# Antibody Fv substitutions against a bacterial MbtH-like domain-containing protein

Target, a bacterial MbtH-like domain-containing protein: MDELEDRRLYHVVVNDEEQYSIWADGSEIPAGWRTAGFTGDRAACLAHIEQVWTDLRPRSLREWAASNA

Starting Fv, numbered sequentially along each chain: VH: QVQLLESGGKLVKPGGSLRLSCAASGFTFSRSFMIWIRQAPGKGLEWISYIGGNGDTKIYADSLMGRFTISRDNAKNSLYLQMNSLRTEDTAVYYCARKSISVVPPGYSVFTVEHWGQGTLVTVSS VL: DIVMTQSPLSLPVTPGEPASISCRSSQSLLLSDGYDSLEWYLQKPGQSPQLLIYLASNRASGVPDRFSGSGSGTDFTLKISRVEAEDAGVYYCMQGLYALYTFGGGTKVEIK

In silico complex, binder last:
Amino acid sequence: MDELEDRRLYHVVVNDEEQYSIWADGSEIPAGWRTAGFTGDRAACLAHIEQVWTDLRPRSLREWAASNA
Amino acid sequence: QVQLLESGGKLVKPGGSLRLSCAASGFTFSRSFMIWIRQAPGKGLEWISYIGGNGDTKIYADSLMGRFTISRDNAKNSLYLQMNSLRTEDTAVYYCARKSISVVPPGYSVFTVEHWGQGTLVTVSS
Amino acid sequence: DIVMTQSPLSLPVTPGEPASISCRSSQSLLLSDGYDSLEWYLQKPGQSPQLLIYLASNRASGVPDRFSGSGSGTDFTLKISRVEAEDAGVYYCMQGLYALYTFGGGTKVEIK
Repeated sequence: MDELEDRRLYHVVVNDEEQYSIWADGSEIPAGWRTAGFTGDRAACLAHIEQVWTDLRPRSLREWAASNA
Repeated sequence: QVQLLESGGKLVKPGGSLRLSCAASGFTFSRSFMIWIRQAPGKGLEWISYIGGNGDTKIYADSLMGRFTISRDNAKNSLYLQMNSLRTEDTAVYYCARKSISVVPPGYSVFTVEHWGQGTLVTVSS
Repeated sequence: DIVMTQSPLSLPVTPGEPASISCRSSQSLLLSDGYDSLEWYLQKPGQSPQLLIYLASNRASGVPDRFSGSGSGTDFTLKISRVEAEDAGVYYCMQGLYALYTFGGGTKVEIK
């Protein structure tokens, strides 16, 4: 159980605010999220998120700040 | 083992400048968001700034009025805080910290402040 | 600007008894995915802060199960089911909505 959970495949998913998470392979991705094109075990997915999530602010705030700079 | 060690805190006069350093080890520094948080004596915690892993994204609390600059040197595993135009209100212990990713199954992720340094004391006084 | 208000400011507790700390935000911290962007930290005397709870109710690694977080939206509670001497210190809530952070003013828990 624990080892099978550790080697379970996940997809990196992203929402419209460019926030990232992981979602188990074979499960329906929840509304508001989509695949970000990376699949791997939990550790690989978290490492990928650390590489690609470079601004923690939600996209709508980043765009508002850029328009009001 | 994650280790964070701040240095450079000392007594400075109002209007002065000071640069704090934080030496990091035990994790992939160049991938980690790093954050500065301060605590005035007898007071609560106050977030100052954070910086993305490659150094391009730098976010500051509005209360600093552009007086502080966060930076990093990934070749030296070091985080910095340049503080200018210091005021007595900047007297505080300054903590270096790392934001770590955590996932709540079935898959929400968040970056939290799991690893903190010991702090370095900055005193701004005449 | 999101204001975080904690109560009480000071909480003397007899060892073995429960403790409850309140945190209220000036705006909802509820994210579009149903989680609340609320964390709890403990600063023991003479130490750096440590993370206890994230996303309102999830214990960080190594945190005893006597600590529990609850609440949603604007009202949040940290409970300690049986306070121990090592639980003394100042408890802070923190909001991270928009990745712009604000701490509450703190609640000092003292062991009587």

All structures and binding outcomes described here are computational predictions, not measurements.

## 1. VH Tyr50→Ser / VL Tyr98→Trp

Computed binding goes down with VH Tyr50→Ser / VL Tyr98→Trp. In the parent sequence, the best design so far, VL Tyr98 in CDR-L3 rests against target Pro58 and Leu61, while VH Tyr50 grazes target Leu56 and Arg57. The candidate cannot be placed reliably on the target, and neither substitution can be blamed alone.

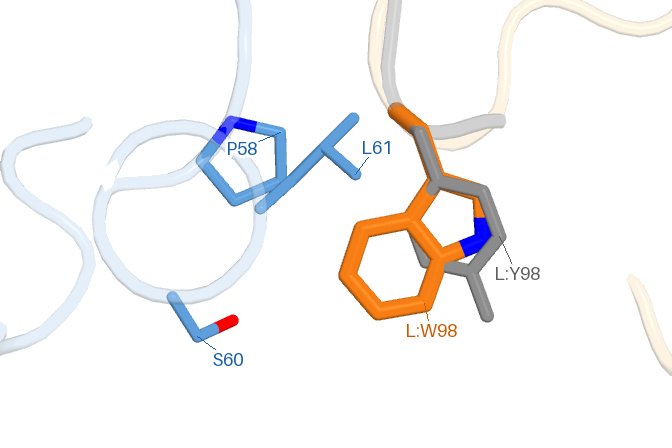
VL Tyr98→Trp, with the old side chain in gray, the new one in orange, and target Pro58, Ser60 and Leu61 in blue. Each close-up shows one of several predicted models, with close polar atoms joined by dashes; the text goes by what most predictions agree on, which may be fewer bonds.

## 2. VH Tyr108→Asp

VH Tyr108→Asp is predicted to be deleterious. This CDR-H3 tyrosine contacts target Trp33 and hydrogen-bonds through its backbone to target Ser21. The candidate's pose is uncertain, but a carboxylate may be poorly suited to the neighborhood of an indole ring.

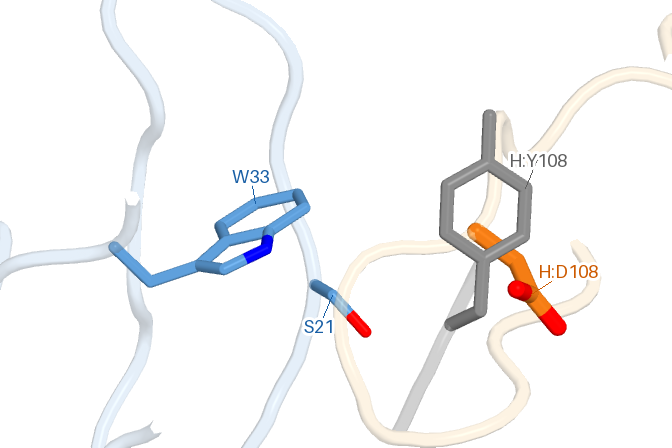
VH Tyr108→Asp beside target Ser21 and Trp33.

## 3. VH Thr57→Ser / Phe111→Ile

VH Thr57→Ser / Phe111→Ile gives a predicted loss. VH Thr57 hydrogen-bonds to the backbone of target Thr54, and VH Phe111 lies against target Glu50, Trp53 and Leu56. No dependable complex emerges. Both replacements are smaller, so reduced packing at either site is plausible.

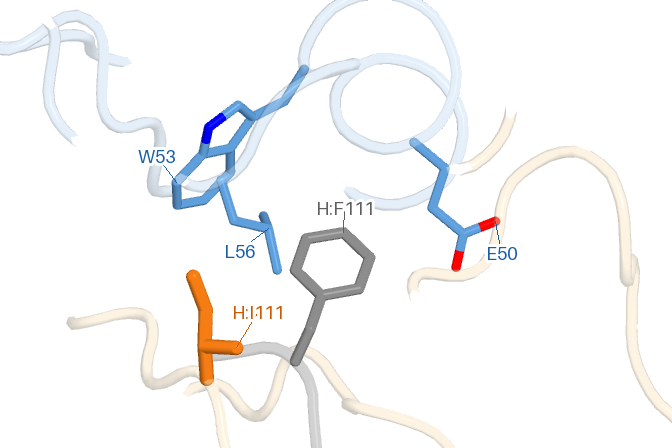
VH Phe111→Ile with target Glu50, Trp53 and Leu56.

## 4. VH Ser109→Phe

Predicted affinity is lower for VH Ser109→Phe. The serine hydrogen-bonds to the backbone of target Tyr20 and contacts target Ser21. Phenylalanine lacks the hydroxyl and needs more room, which may explain why the binding mode becomes uncertain.

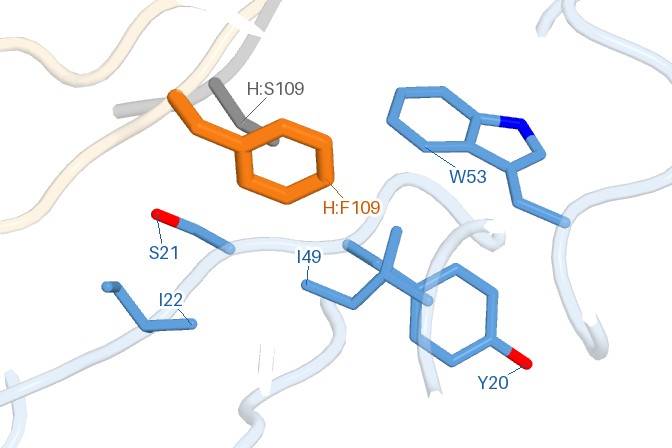
VH Ser109→Phe near target Tyr20, Ser21, Ile22, Ile49 and Trp53.

## 5. VH Ile59→Asp / Ser109→Met

With VH Ile59→Asp / Ser109→Met, computed binding goes down. VH Ile59 in CDR-H2 leans on target Arg57. Aspartate could in principle form a salt bridge there, but no reliable pose supports one. Methionine, like phenylalanine, removes the hydroxyl at VH 109, although its effect is not isolated.

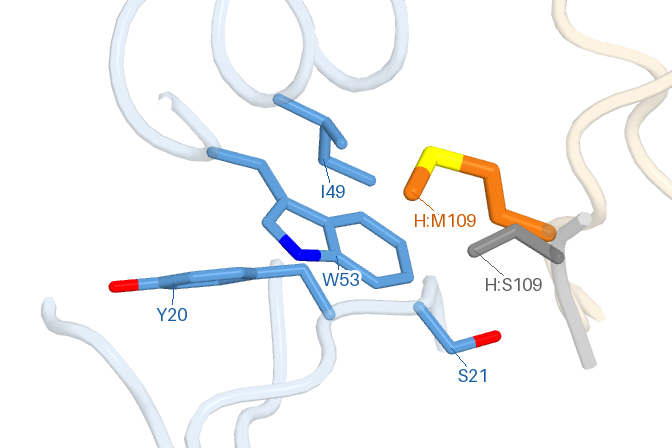
VH Ser109→Met, overlaid on the earlier design's pose, with target Tyr20, Ser21, Ile49 and Trp53.

## 6. VL Asp33→Asn

VL Asp33→Asn is predicted to be beneficial. The CDR-L1 aspartate only brushes target Trp33, and the asparagine has no persistent partner. Elsewhere, VH Tyr108 gains contact with target Trp23, and VH Phe111 with target Ile49. Removing a negative charge near this acidic target may let the Fv settle more closely. The candidate becomes the parent sequence.

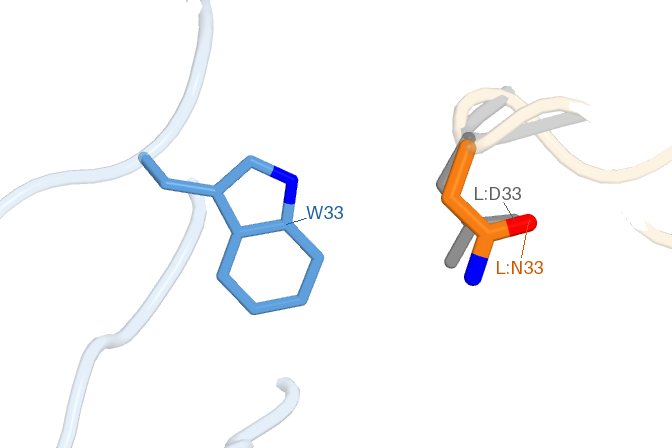
VL Asp33→Asn with target Trp33.

## 7. VH Phe33→Tyr / Ile59→Trp

A large predicted loss follows VH Phe33→Tyr / Ile59→Trp. VH Phe33 in CDR-H1 sits against target Trp53, Thr54 and Leu56, and VH Ile59 against target Arg57. Both replacements add bulk and may crowd this stretch, though the complex is too uncertain to show it.

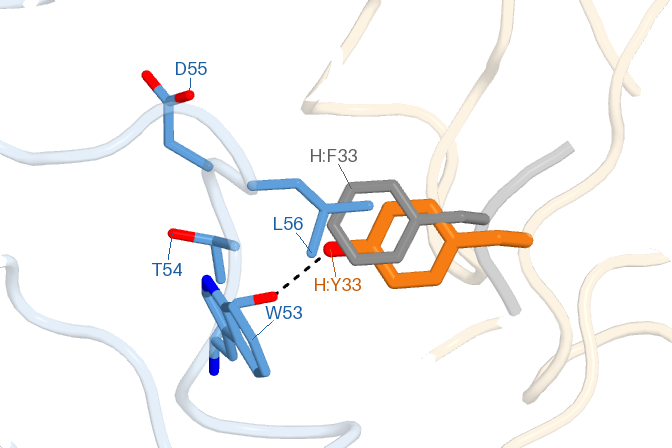
VH Phe33→Tyr beside target Trp53, Thr54, Asp55 and Leu56.

## 8. VH Phe33→His / Tyr108→Met

Predicted affinity is much lower with VH Phe33→His / Tyr108→Met. The original rings meet separate hydrophobic patches: VH Phe33 at target Trp53 and Leu56, and VH Tyr108 at target Trp23 and Trp33. The candidate has no well-defined pose. Histidine may be too polar for its patch, but methionine could also contribute.

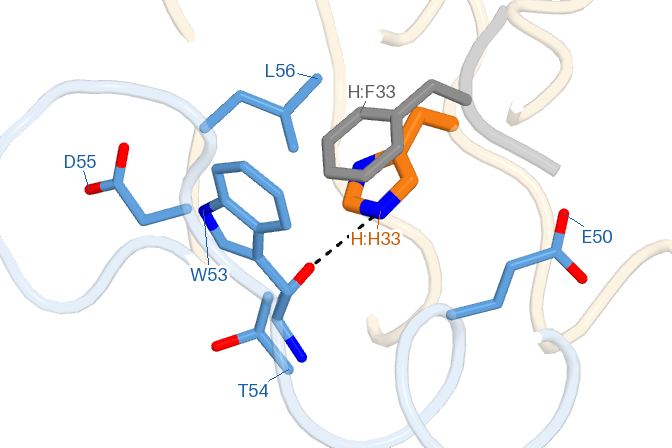
VH Phe33→His near target Glu50, Trp53, Thr54 and Leu56.

## 9. VH Gly107→Asp

VH Gly107→Asp produces a predicted loss. The glycine's backbone hydrogen bonds to target Ser21 and Ile22 give way to an aspartate contact with target Trp23. VH Tyr108 also loses target Trp23 and Trp33, and VH Ser109 loses a backbone bond to target Ser21. Accommodating a charge beside the tryptophans appears to disturb the loop.

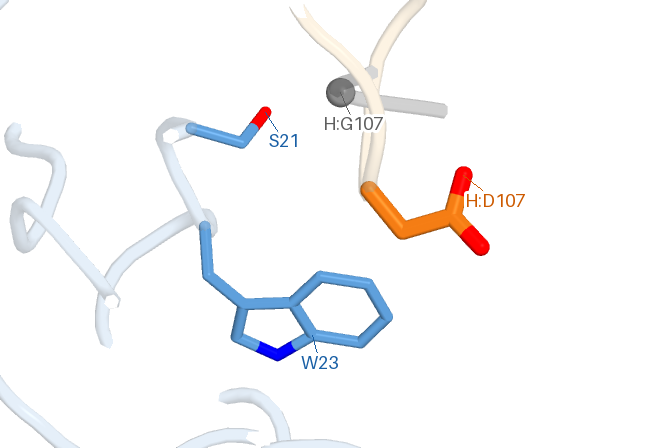
VH Gly107→Asp with target Ser21 and Trp23, the old binder overlaid on the new pose.

## 10. VH Gly107→Leu / VL Leu31→Phe

Computed binding goes up with VH Gly107→Leu / VL Leu31→Phe. VH Leu107 trades glycine's hydrogen bonds for contacts with target Trp23, Pro30 and Trp33, while VH Pro106 and Tyr108 give up their packing there. Leucine plausibly suits this nonpolar patch better than aspartate. VL Phe31 reaches target Gln19 and Pro58, whereas VL Leu31 has no lasting contact. Either substitution may drive the gain, and both enter the parent sequence.

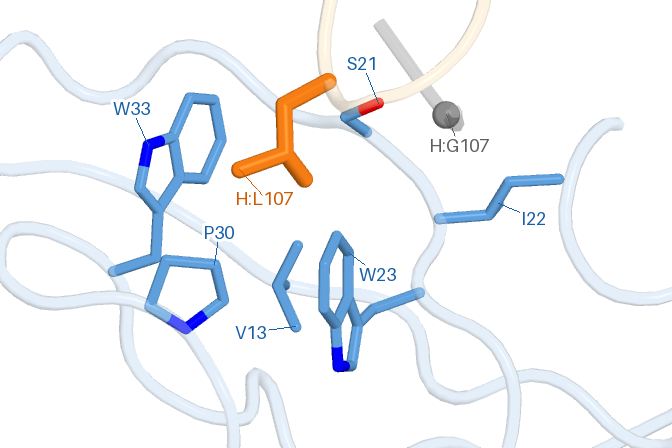
VH Gly107→Leu with target Ser21, Trp23, Pro30 and Trp33, the old binder overlaid on the new pose.

## 11. VH Ile59→Val / Val103→Pro

VH Ile59→Val / Val103→Pro is predicted to be strongly deleterious. VH Val59 retains the contact with target Arg57. VH Val103 contacts target Ile22 and hydrogen-bonds through its backbone to target Arg42, whereas proline merely skims that arginine. Proline's constrained backbone is the likelier cause, and new contacts from VH Tyr50 and Tyr108 do not compensate.

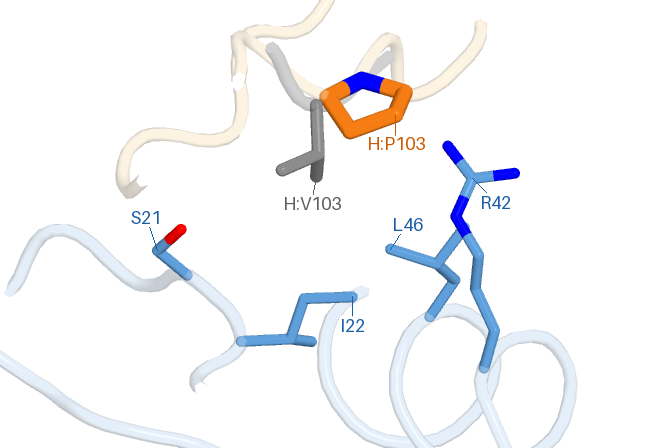
VH Val103→Pro near target Ser21, Ile22, Arg42 and Leu46.

## 12. VH Arg31→Asp / Lys99→Tyr

For VH Arg31→Asp / Lys99→Tyr, predicted affinity is lower. Both positions firm up marginal contacts: VH Asp31 hydrogen-bonds to target Gln51, and VH Tyr99 presses against target Leu56. Among shifts elsewhere, VH Phe111 loses target Glu50 and VL Phe31 loses target Pro58. These mixed changes do not clearly explain the result, although repulsion between VH Asp31 and target Glu50 is possible.

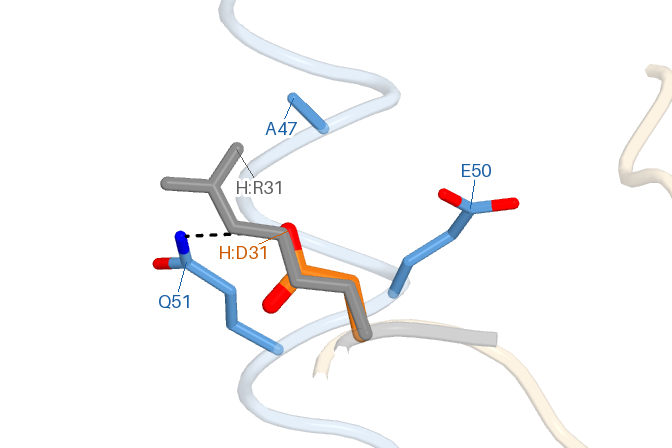
VH Arg31→Asp beside target Ala47, Glu50 and Gln51.

## 13. VH Ser102→Arg / VH Tyr108→Lys / VL Leu29→Val

VH Ser102→Arg / VH Tyr108→Lys / VL Leu29→Val yields a predicted gain. Of these positions, only VH 108 meets the target, faintly touching its Ser21 before and after. VH Ile101 gains a backbone hydrogen bond to target Glu50. Added positive charge may complement the acidic target, but direct contacts credit no single substitution. All three pass into the parent sequence.

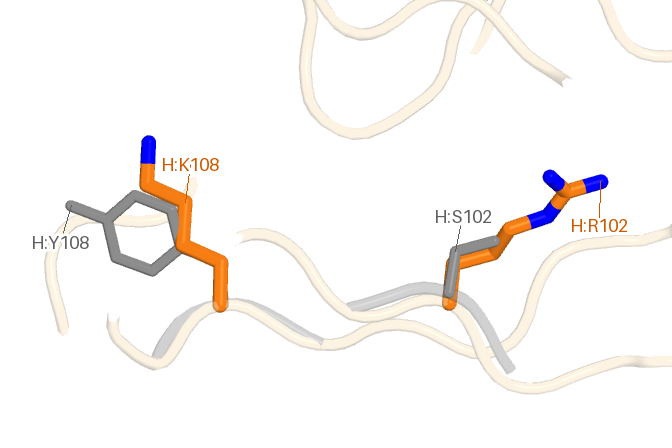
VH Ser102→Arg / Tyr108→Lys, with no target residue close enough to draw.

## 14. VH Phe33→Leu / Pro106→Met / Lys108→Arg

Computed binding goes down sharply with VH Phe33→Leu / Pro106→Met / Lys108→Arg. VH Leu33 keeps target Leu56 but loses target Trp53 and Thr54, and the hydrogen bond from VH Thr57 disappears. VH Met106 sheds proline's faint contacts, while VH Arg108 still grazes target Ser21. Losing the phenyl ring is the likeliest explanation, though it is not tested alone.

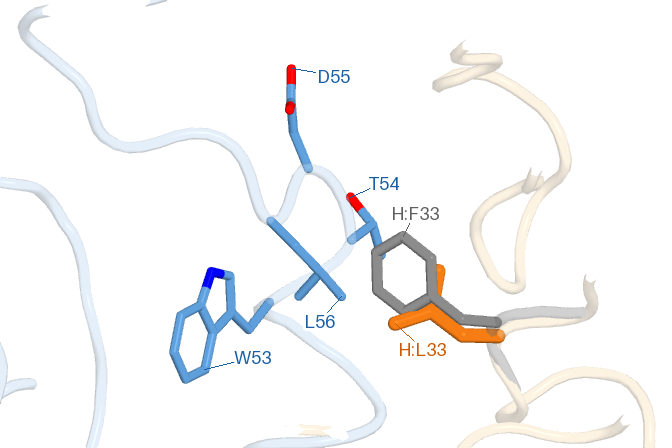
VH Phe33→Leu with target Trp53, Thr54, Asp55 and Leu56.

## 15. VH Ser100→Arg / Ile101→Leu

VH Ser100→Arg / Ile101→Leu is predicted to be neutral. Leucine preserves packing against the target helix at Leu46, Ile49 and Glu50, though the backbone bond to Glu50 is lost. VH Arg100 finds no stable partner, and VH Lys99 loses target Leu56. Retained aliphatic packing may account for the tolerance. The parent sequence is unchanged.

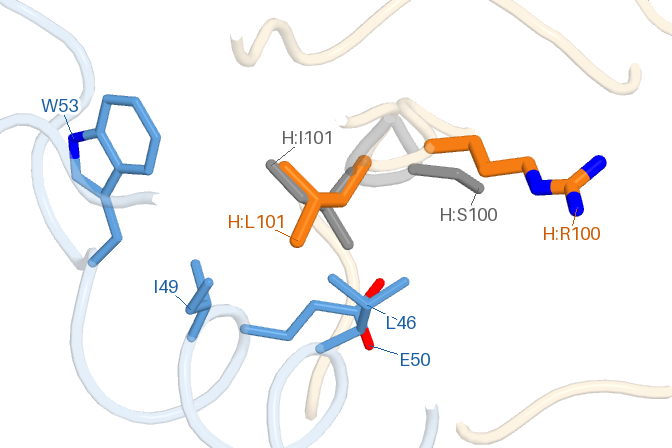
VH Ser100→Arg / Ile101→Leu near target Leu46, Ile49, Glu50 and Trp53.

## 16. VH Val103→Lys

VH Val103→Lys causes a large predicted loss. Valine nestles against target Ile22 and Leu46, whereas the lysine candidate cannot be positioned with confidence. A long, charged side chain probably fits poorly in this hydrophobic site.

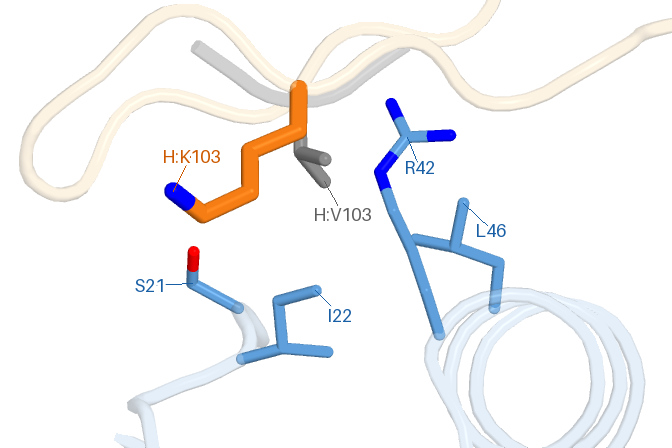
VH Val103→Lys beside target Ser21, Ile22, Arg42 and Leu46.

## Final design and target preferences

Candidate 13 is the best overall, with much higher predicted affinity than the starting Fv and a confidently modelled interface. It carries VH Ser102→Arg / Gly107→Leu / Tyr108→Lys and VL Leu29→Val / Leu31→Phe / Asp33→Asn.

Final sequence: VH: QVQLLESGGKLVKPGGSLRLSCAASGFTFSRSFMIWIRQAPGKGLEWISYIGGNGDTKIYADSLMGRFTISRDNAKNSLYLQMNSLRTEDTAVYYCARKSIRVVPPLKSVFTVEHWGQGTLVTVSS VL: DIVMTQSPLSLPVTPGEPASISCRSSQSVLFSNGYDSLEWYLQKPGQSPQLLIYLASNRASGVPDRFSGSGSGTDFTLKISRVEAEDAGVYYCMQGLYALYTFGGGTKVEIK

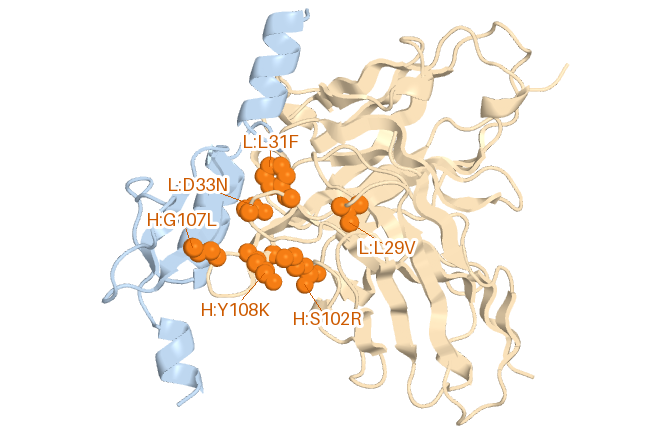
The final complex, with the target in pale blue, the binder in pale orange and side chains that differ from the start as orange spheres.

The predictions favor hydrophobic coverage of the target. Phenyl rings at VH 33 and 111 cover target Trp53 and Leu56. Branched aliphatic residues suit VH 101 on the target helix, VH 103 at target Ile22 and Leu46, and VH 107 at target Trp23, Pro30 and Trp33. Aromatics at VL 31 and 98 share target Pro58.

Small polar residues complete the modelled interface: VH Thr57 and Ser109 hydrogen-bond to the target backbone, and VL Asn33 bonds to target Gln19 in the final complex. Positive charge is accepted at VH 102 and 108, which make little or no contact.

The predictions disfavor aspartate at VH 107, VH 108 and VL 33, bulk at VH 109, and lysine at VH 103. Proline at VH 103 and replacement of VH Phe33 also appear costly, although that evidence comes only from combined substitutions.